The target is a bacterial DUF4180 domain-containing protein, possibly a single domain of it.

Target sequence: MIDKGLVSEAFFDLSTRIAGEIMQKFVNYQMKAAIVGDFSGYSSQSLKDFMYETNKGSHIFFLPTEQSAIEKFSKLS

Starting nanobody, numbered sequentially along the chain: DVQLQESGGGLVQAGGSLRLSCAASGSTSSINRMGWWRQAPGKEREFVARIYNGTETLLADSVKGRFTISIDSAENTLALQMNRLKPEDTAVYYCFAFGSNLYWGQGTQVTVSS

Co-folded model of the target and the binder:
């Protein structure tokens, strides 16, 4: 579980390709992470779509609270 | 891999106290949160308390002022001090550790009689 505030804002700028590269590594190594915080301040539709689709997967989850992250990970295992 | 072992559960009268312990072993370097959830019969598991990076605590509203969470760095163990226990605190208490993965203990029963 990672606090959103500790993640570089470059991750949330899709033009940097950082999110895509990190996502590929998580898939390749079968890793999982929860990023916890308030995502309502982002206005980019492509970023919103990316987070929405990523949340349907099984590797990285953008979630509002620590409790929601624990609930999510409990259902994965 | 991380293994969690709870201890300290039992039967206690309302108004009494118990101290739960959770020993963590294995690959613990990525763990940044440890804490407790509980599950009463017929209910969903609910959050109780957690400690972040060994110092920053968060407690559920239902236990604030009664429960205290801490880490004993000398023994590398998580503790939950439960005071002024009520019958509604009766549950199985699960230790958790969260970092790159989420790990659960097997649970310890706490029963509070009126």
């Amino acid at each position: 579980m990672i606090d959103k505030g500790l993640v570089s804002e470059a991750f949330f700028d899709l033009s940097t390709r950082i999110a895509g590269e990190i996502m590929q590594k998580f898939v390749n190594y079968q890793m999982k992470a929860a990023i916890v915080g308030d995502f309502s301040g982002y206005s980019s539709q492509s970023l919103k779509d990316f987070m929405y689709e990523t949340n349907k997967g099984s590797h990285i989850f953008f979630l509002p609270t620590e409790q929601s992250a624990i609930e999510k990970f409990s259902k994965l295992s | 891999d991380v293994q969690l072992q709870e201890s300290g559960g039992g039967l206690v009268q309302a108004g009494g106290s118990l101290r739960l312990s959770c020993a963590a072993s294995g690959s613990t370097s990525s763990i940044n949160r440890m804490g407790w959830w509980r599950q009463a019969p017929g209910k969903e598991r609910e959050f109780v308390a957690r400690i972040y990076n060994g110092t920053e605590t968060l407690l559920a509203d239902s236990v604030k002022g009664r429960f205290t969470i801490s880490i004993d760095s000398a023994e590398n163990t998580l503790a939950l001090q439960m005071n002024r226990l009520k019958p509604e605190d009766t549950a199985v208490y699960y230790c958790f550790a969260f970092g790159s993965n989420l790990y659960w203990g097997q649970g310890t029963q706490v029963t509070v009689s009126s």

All structures and binding effects described here are computed, not measured.

## Candidate 1

The starting nanobody, the initial parent, has no reliably modelled position on the target, so its contacts are unknown. What follows from swapping its CDR1 arginine 33 to histidine?

Prediction: The candidate ranks worse. Histidine is shorter and mostly neutral, but no dependable contacts explain the result.

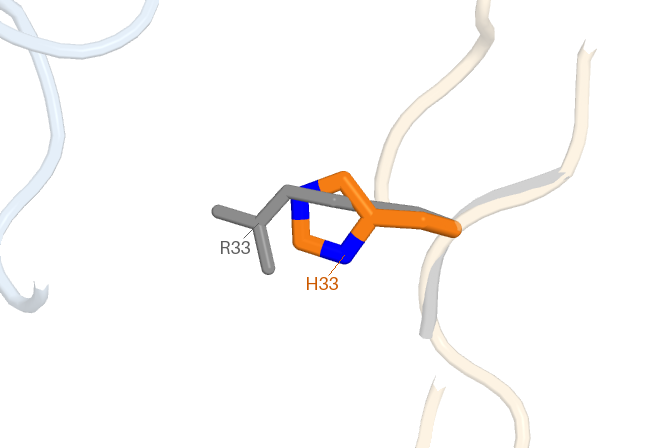
Arginine 33 to histidine, old side chain gray and new orange, with no target residue (blue in other close-ups) near enough to draw. Dashes in these pictures mark polar contacts in a single prediction; some don't hold up in repeat predictions, and the text doesn't count them.

## Candidate 2

How does phenylalanine 98 to tyrosine, in the nanobody's CDR3, compare with the parent?

Prediction: Predicted binding is weaker. The ring gains a hydroxyl, and the binding mode stays uncertain.

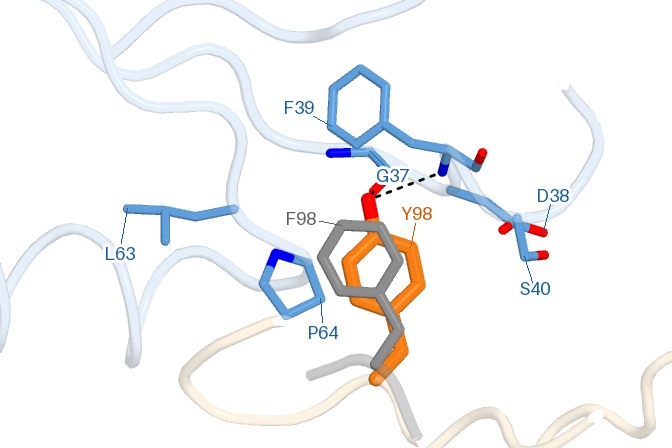
Phenylalanine 98 to tyrosine, overlaid near target Asp38, Phe39 and Leu63.

## Candidate 3

What if the nanobody combines arginine 33 to lysine with arginine 50 to serine in CDR2?

Prediction: It underperforms in silico. A positive charge is gone, but the placement remains unresolved and neither swap can be singled out.

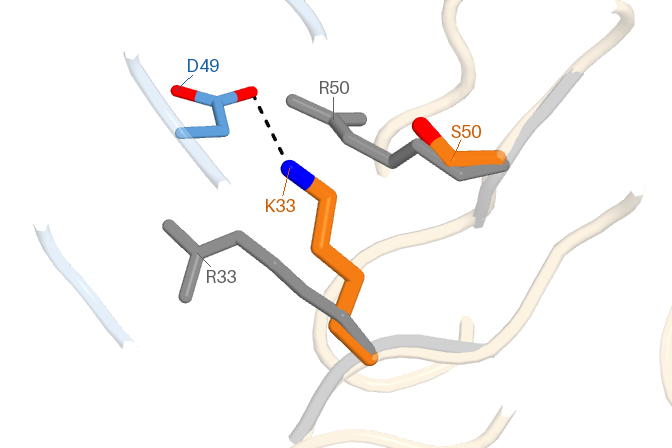
Arginine 33 to lysine and arginine 50 to serine, overlaid near target Asp49.

## Candidate 4

What comes of adding opposite charges to the nanobody, with asparagine 32 to glutamate in CDR1 and serine 100 to lysine in CDR3?

Prediction: The predicted effect is negative, with no trustworthy interface to show why.

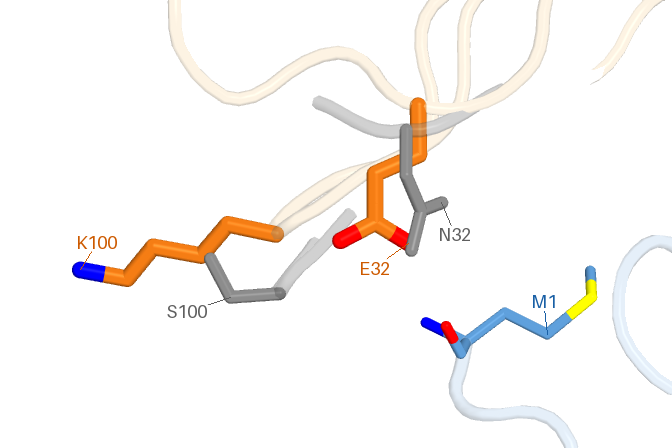
Asparagine 32 to glutamate and serine 100 to lysine, with target Met1.

## Candidate 5

How does the nanobody fare with asparagine 32 to isoleucine and, in CDR3, leucine 102 to methionine?

Prediction: This pair ranks worse. A more hydrophobic CDR1 and a more flexible side chain at 102 yield no convincing complex.

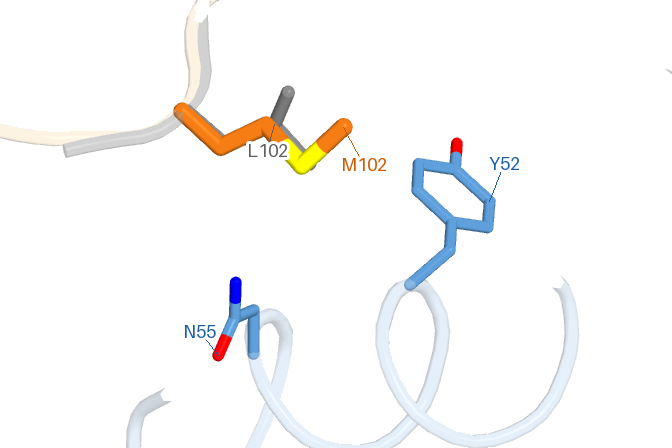
Leucine 102 to methionine, overlaid near target Tyr52 and Asn55.

## Candidate 6

What happens when the nanobody takes asparagine 32 to glutamine and, in CDR2, tyrosine 52 to glycine?

Prediction: Modelled binding is weaker. Lengthening an amide while deleting a ring leaves the docking in doubt.

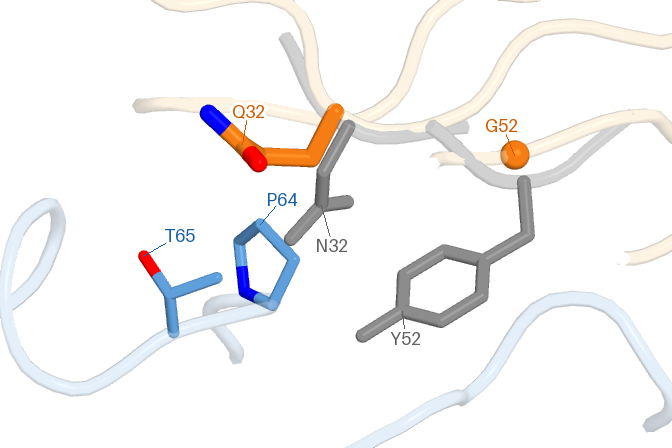
Asparagine 32 to glutamine and tyrosine 52 to glycine, overlaid near target Pro64 and Thr65.

## Candidate 7

What is the effect of asparagine 32 to glycine with glycine 99 to aspartate in the nanobody's CDR3?

Prediction: The candidate underperforms in silico. Both swaps alter backbone freedom, though without a reliable complex the cause is unknown.

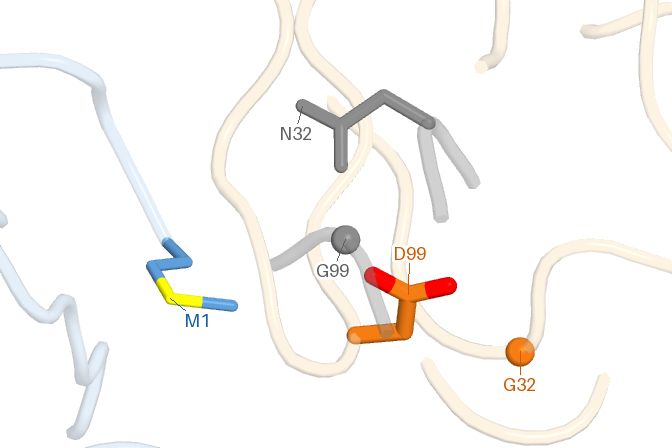
Asparagine 32 to glycine and glycine 99 to aspartate, with target Met1.

## Candidate 8

Nanobody Tyr52 has no established partner on the target. What does tyrosine 52 to lysine do on its own?

Prediction: The modelled interface improves greatly, and the nanobody now takes a defined position. Lys52 forms a salt bridge with target Asp3. Tyrosine and glycine cannot supply that positive charge, which probably helps fix the orientation. This candidate becomes the parent.

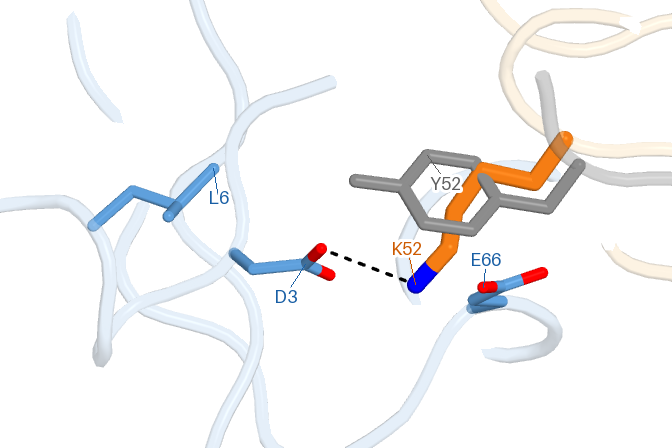
Tyrosine 52 to lysine, with target Asp3, Leu6 and Glu66.

## Candidate 9

In this parent, nanobody Arg33 forms salt bridges with target Asp3 and Glu66, lies against Met1 and Glu66, and hydrogen-bonds to the Met1 backbone. How does arginine 33 to histidine fare here?

Prediction: It ranks far worse, and the defined placement is lost. Histidine probably lacks the reach and steady charge to link the acidic residues.

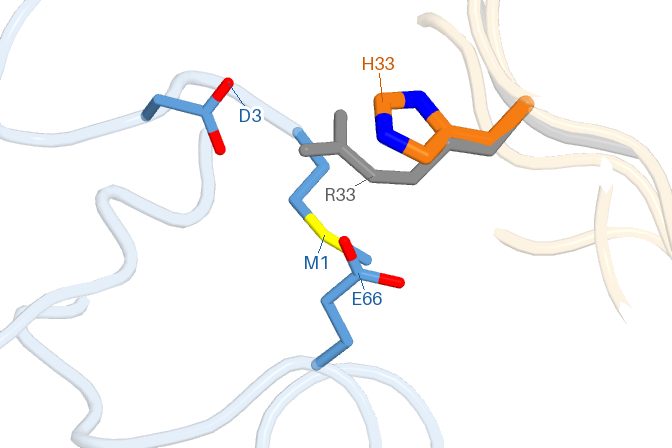
Arginine 33 to histidine, overlaid with target Met1, Asp3 and Glu66.

## Candidate 10

Nanobody Leu102 rests against target Ile70, Phe73 and Ser74, while Arg33 engages Met1, Asp3 and Glu66. What about arginine 33 to tryptophan with leucine 102 to tyrosine?

Prediction: Predicted binding is much weaker, with no credible docking. Tryptophan cannot form salt bridges and tyrosine may crowd the target's helix, but their effects cannot be separated.

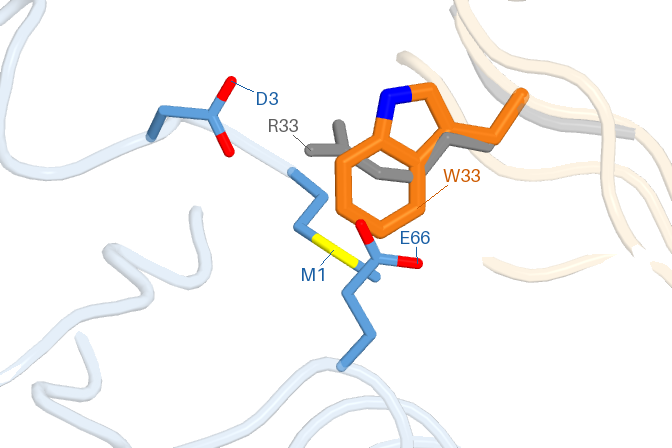
Arginine 33 to tryptophan, overlaid with target Met1, Asp3 and Glu66.

## Candidate 11

What does arginine 33 to tyrosine do alone, at the nanobody position facing target Met1, Asp3 and Glu66?

Prediction: The modelled interface deteriorates sharply and becomes uncertain. A ring and a hydroxyl apparently cannot replace a positive charge here.

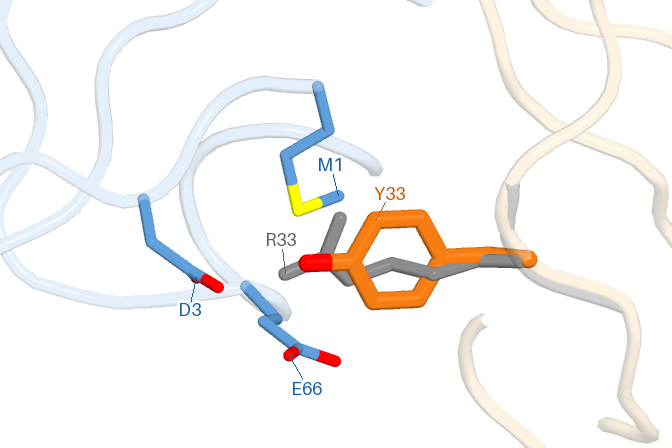
Arginine 33 to tyrosine, overlaid with target Met1, Asp3 and Glu66.

## Candidate 12

Nanobody Asn32 hydrogen-bonds to the backbone of target Met1, and Phe98 nestles among Met1, Ala69, Ile70 and Phe73. What follows from asparagine 32 to aspartate with phenylalanine 98 to leucine?

Prediction: The predicted effect is strongly negative, and no reliable arrangement remains. Aspartate loses the amide's hydrogen-bond donor, and leucine may underfill the hydrophobic patch. Either could be responsible.

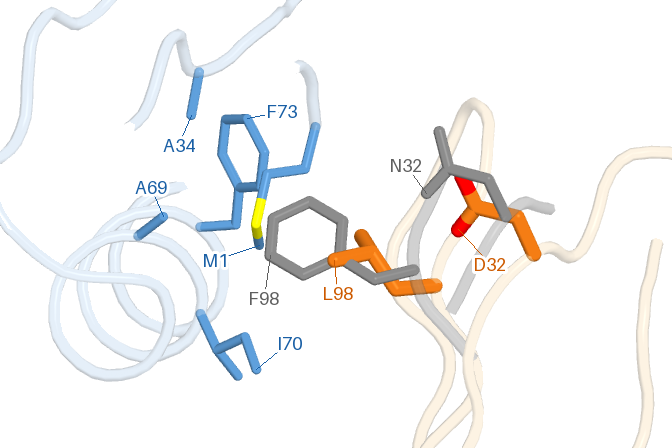
Asparagine 32 to aspartate and phenylalanine 98 to leucine, with target Met1, Ala69, Ile70 and Phe73.

## Candidate 13

Nanobody Arg33 makes both a hydrogen bond and salt bridges to the target. How does arginine 33 to asparagine compare?

Prediction: It underperforms badly in silico, with its placement unresolved. Asparagine can donate hydrogen bonds, but is probably too short and lacks the charge for Asp3 and Glu66.

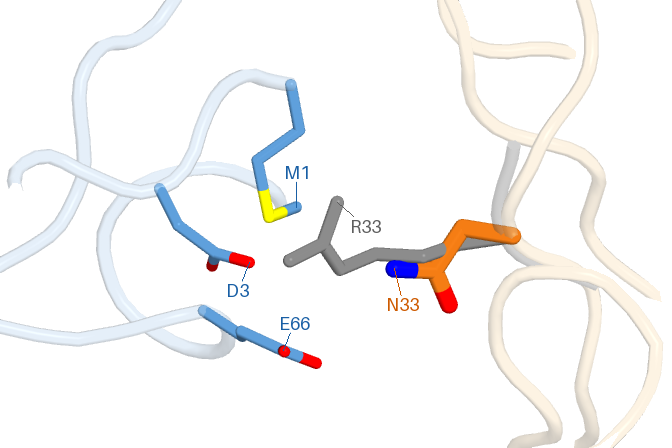
Arginine 33 to asparagine, overlaid with target Met1, Asp3 and Glu66.

## Candidate 14

What if the same nanobody position, beside target Met1, Asp3 and Glu66, takes arginine 33 to proline?

Prediction: Modelled binding is far weaker, and the complex is no longer dependable. Proline restricts the backbone, but the missing long, charged side chain is the likelier explanation, since the other replacements on this parent share that lack.

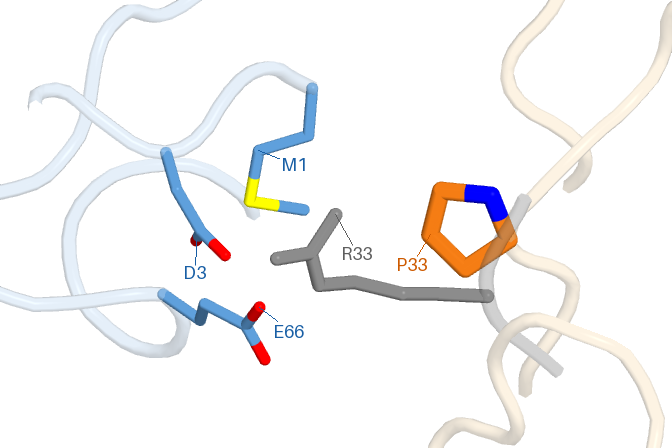
Arginine 33 to proline, with target Met1, Asp3 and Glu66.

## Candidate 15

Nanobody Phe98 sits against target Met1, Ala69, Ile70 and Phe73, whereas Asn101 only grazes Lys32 and Phe73. What results from phenylalanine 98 to leucine with asparagine 101 to leucine?

Prediction: The candidate ranks much worse and has no settled position. Losing the well-embedded ring seems the likelier cause, although the swap at 101 may contribute.

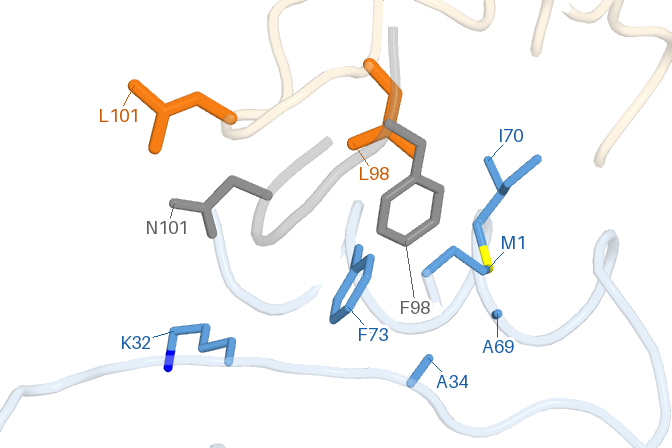
Phenylalanine 98 to leucine and asparagine 101 to leucine, with target Met1, Lys32, Ile70 and Phe73.

## Candidate 16

Nanobody Arg50 forms a salt bridge with target Glu66, and Leu102 touches Ile70, Phe73 and Ser74. How do arginine 50 to tyrosine and leucine 102 to isoleucine fare together?

Prediction: The modelled interface deteriorates severely, leaving no firm contacts. Tyrosine gives up the charge pairing, and isoleucine's branching may fit the helix poorly. Neither swap is tested alone.

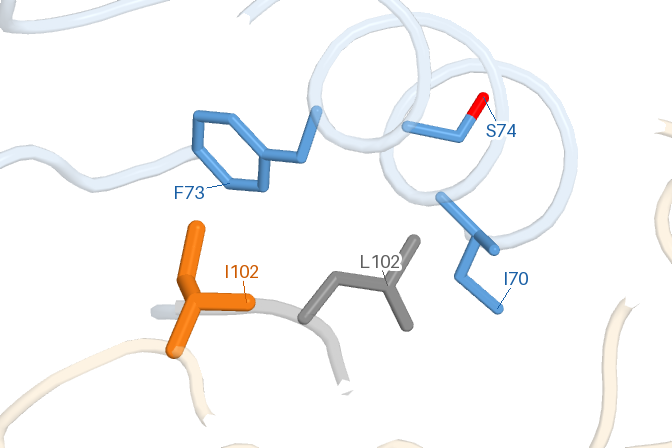
Leucine 102 to isoleucine, with target Ile70, Phe73 and Ser74.

## Candidate 17

Nanobody Arg33 pairs with target Asp3 and Glu66, and Phe98 covers the patch around Ile70. What does arginine 33 to tyrosine with phenylalanine 98 to leucine give?

Prediction: Predicted binding is far weaker, and the docking is uncertain. Tyr33 alone already causes a large drop, so this says little about Leu98.

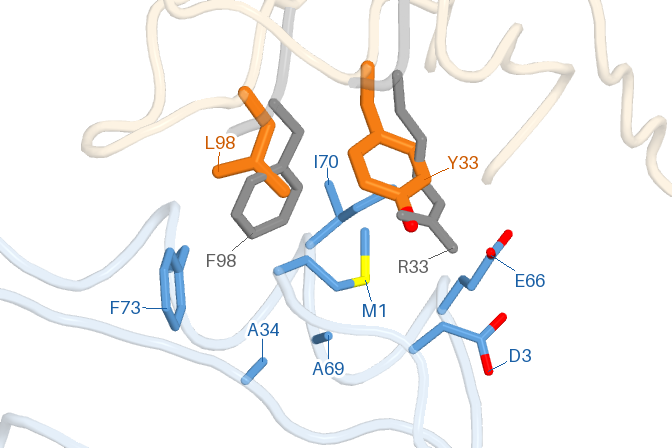
Arginine 33 to tyrosine and phenylalanine 98 to leucine, with target Met1, Asp3, Glu66, Ile70 and Phe73.

## Candidate 18

Nanobody Thr57, in CDR2, makes no consistent target contact, and Ser100 just brushes Met1, Lys32 and Phe73. What about threonine 57 to isoleucine with serine 100 to phenylalanine?

Prediction: The pair outperforms the parent in silico by a wide margin. Phe100 lies against target Met31, while Ile57 still has no regular partner. The new hydrophobic contact is a plausible reason, though neither swap is isolated. Both carry forward into the new parent.

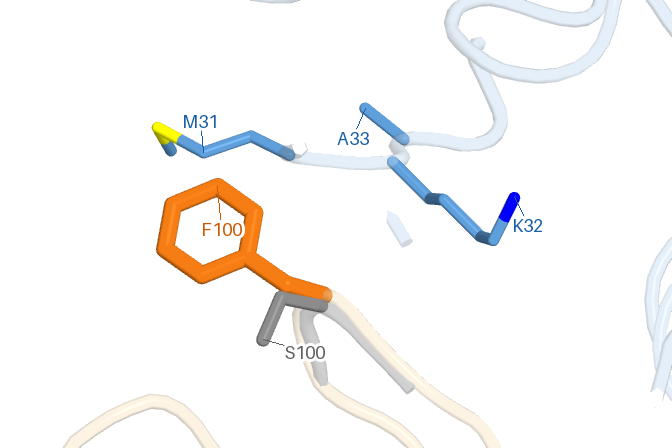
Serine 100 to phenylalanine, with target Met31, Lys32 and Ala33.

## Candidate 19

With nanobody Phe100 resting on target Met31, what does phenylalanine 100 to aspartate do?

Prediction: The predicted effect is strongly negative. Asp100 loses Met31 and only skims Lys32 and Phe73, forming no salt bridge with the lysine. Ile57 is unchanged, so the result suggests that position 100 benefits from a large nonpolar side chain.

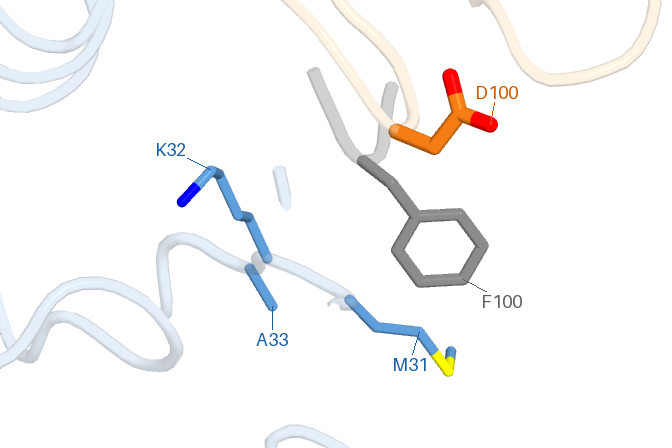
Phenylalanine 100 to aspartate, with target Met31, Lys32 and Ala33.

## What the predictions favor

The best design is candidate 18, carrying tyrosine 52 to lysine, threonine 57 to isoleucine and serine 100 to phenylalanine. It ranks far better than the start, and its interface is predicted with moderate confidence.

Final sequence: DVQLQESGGGLVQAGGSLRLSCAASGSTSSINRMGWWRQAPGKEREFVARIKNGTEILLADSVKGRFTISIDSAENTLALQMNRLKPEDTAVYYCFAFGFNLYWGQGTQVTVSS

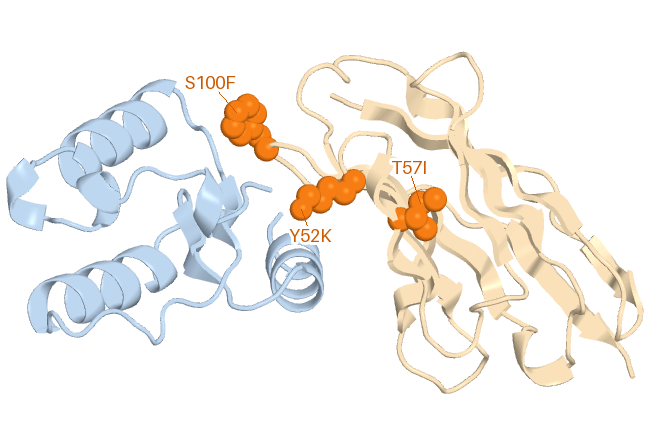
The final complex, with the target pale blue, the nanobody pale orange and the side chains that differ from the start as orange spheres.

The predictions favor positive side chains facing target Asp3 and Glu66: nanobody Lys52 for Asp3, Arg50 for Glu66 and Arg33 for both. Nanobody Asn32, Arg33 and the Gly99 backbone also hydrogen-bond to the backbone of target Met1.

They also favor hydrophobic cover for the target helix bearing Ile70 and Phe73. Nanobody Phe96, Phe98 and Leu102 provide it, along with framework Trp37 and Trp104, the latter also hydrogen-bonding to target Ser74. An aromatic ring at nanobody position 100 extends the contact to target Met31. The role of Ile57 remains unclear.

The clearest changes to avoid in the nanobody are an uncharged residue at 33 and aspartate at 100. Replacing Asn32, Arg50, Phe98 or Leu102 also looks unfavorable, though that evidence comes mostly from combined swaps.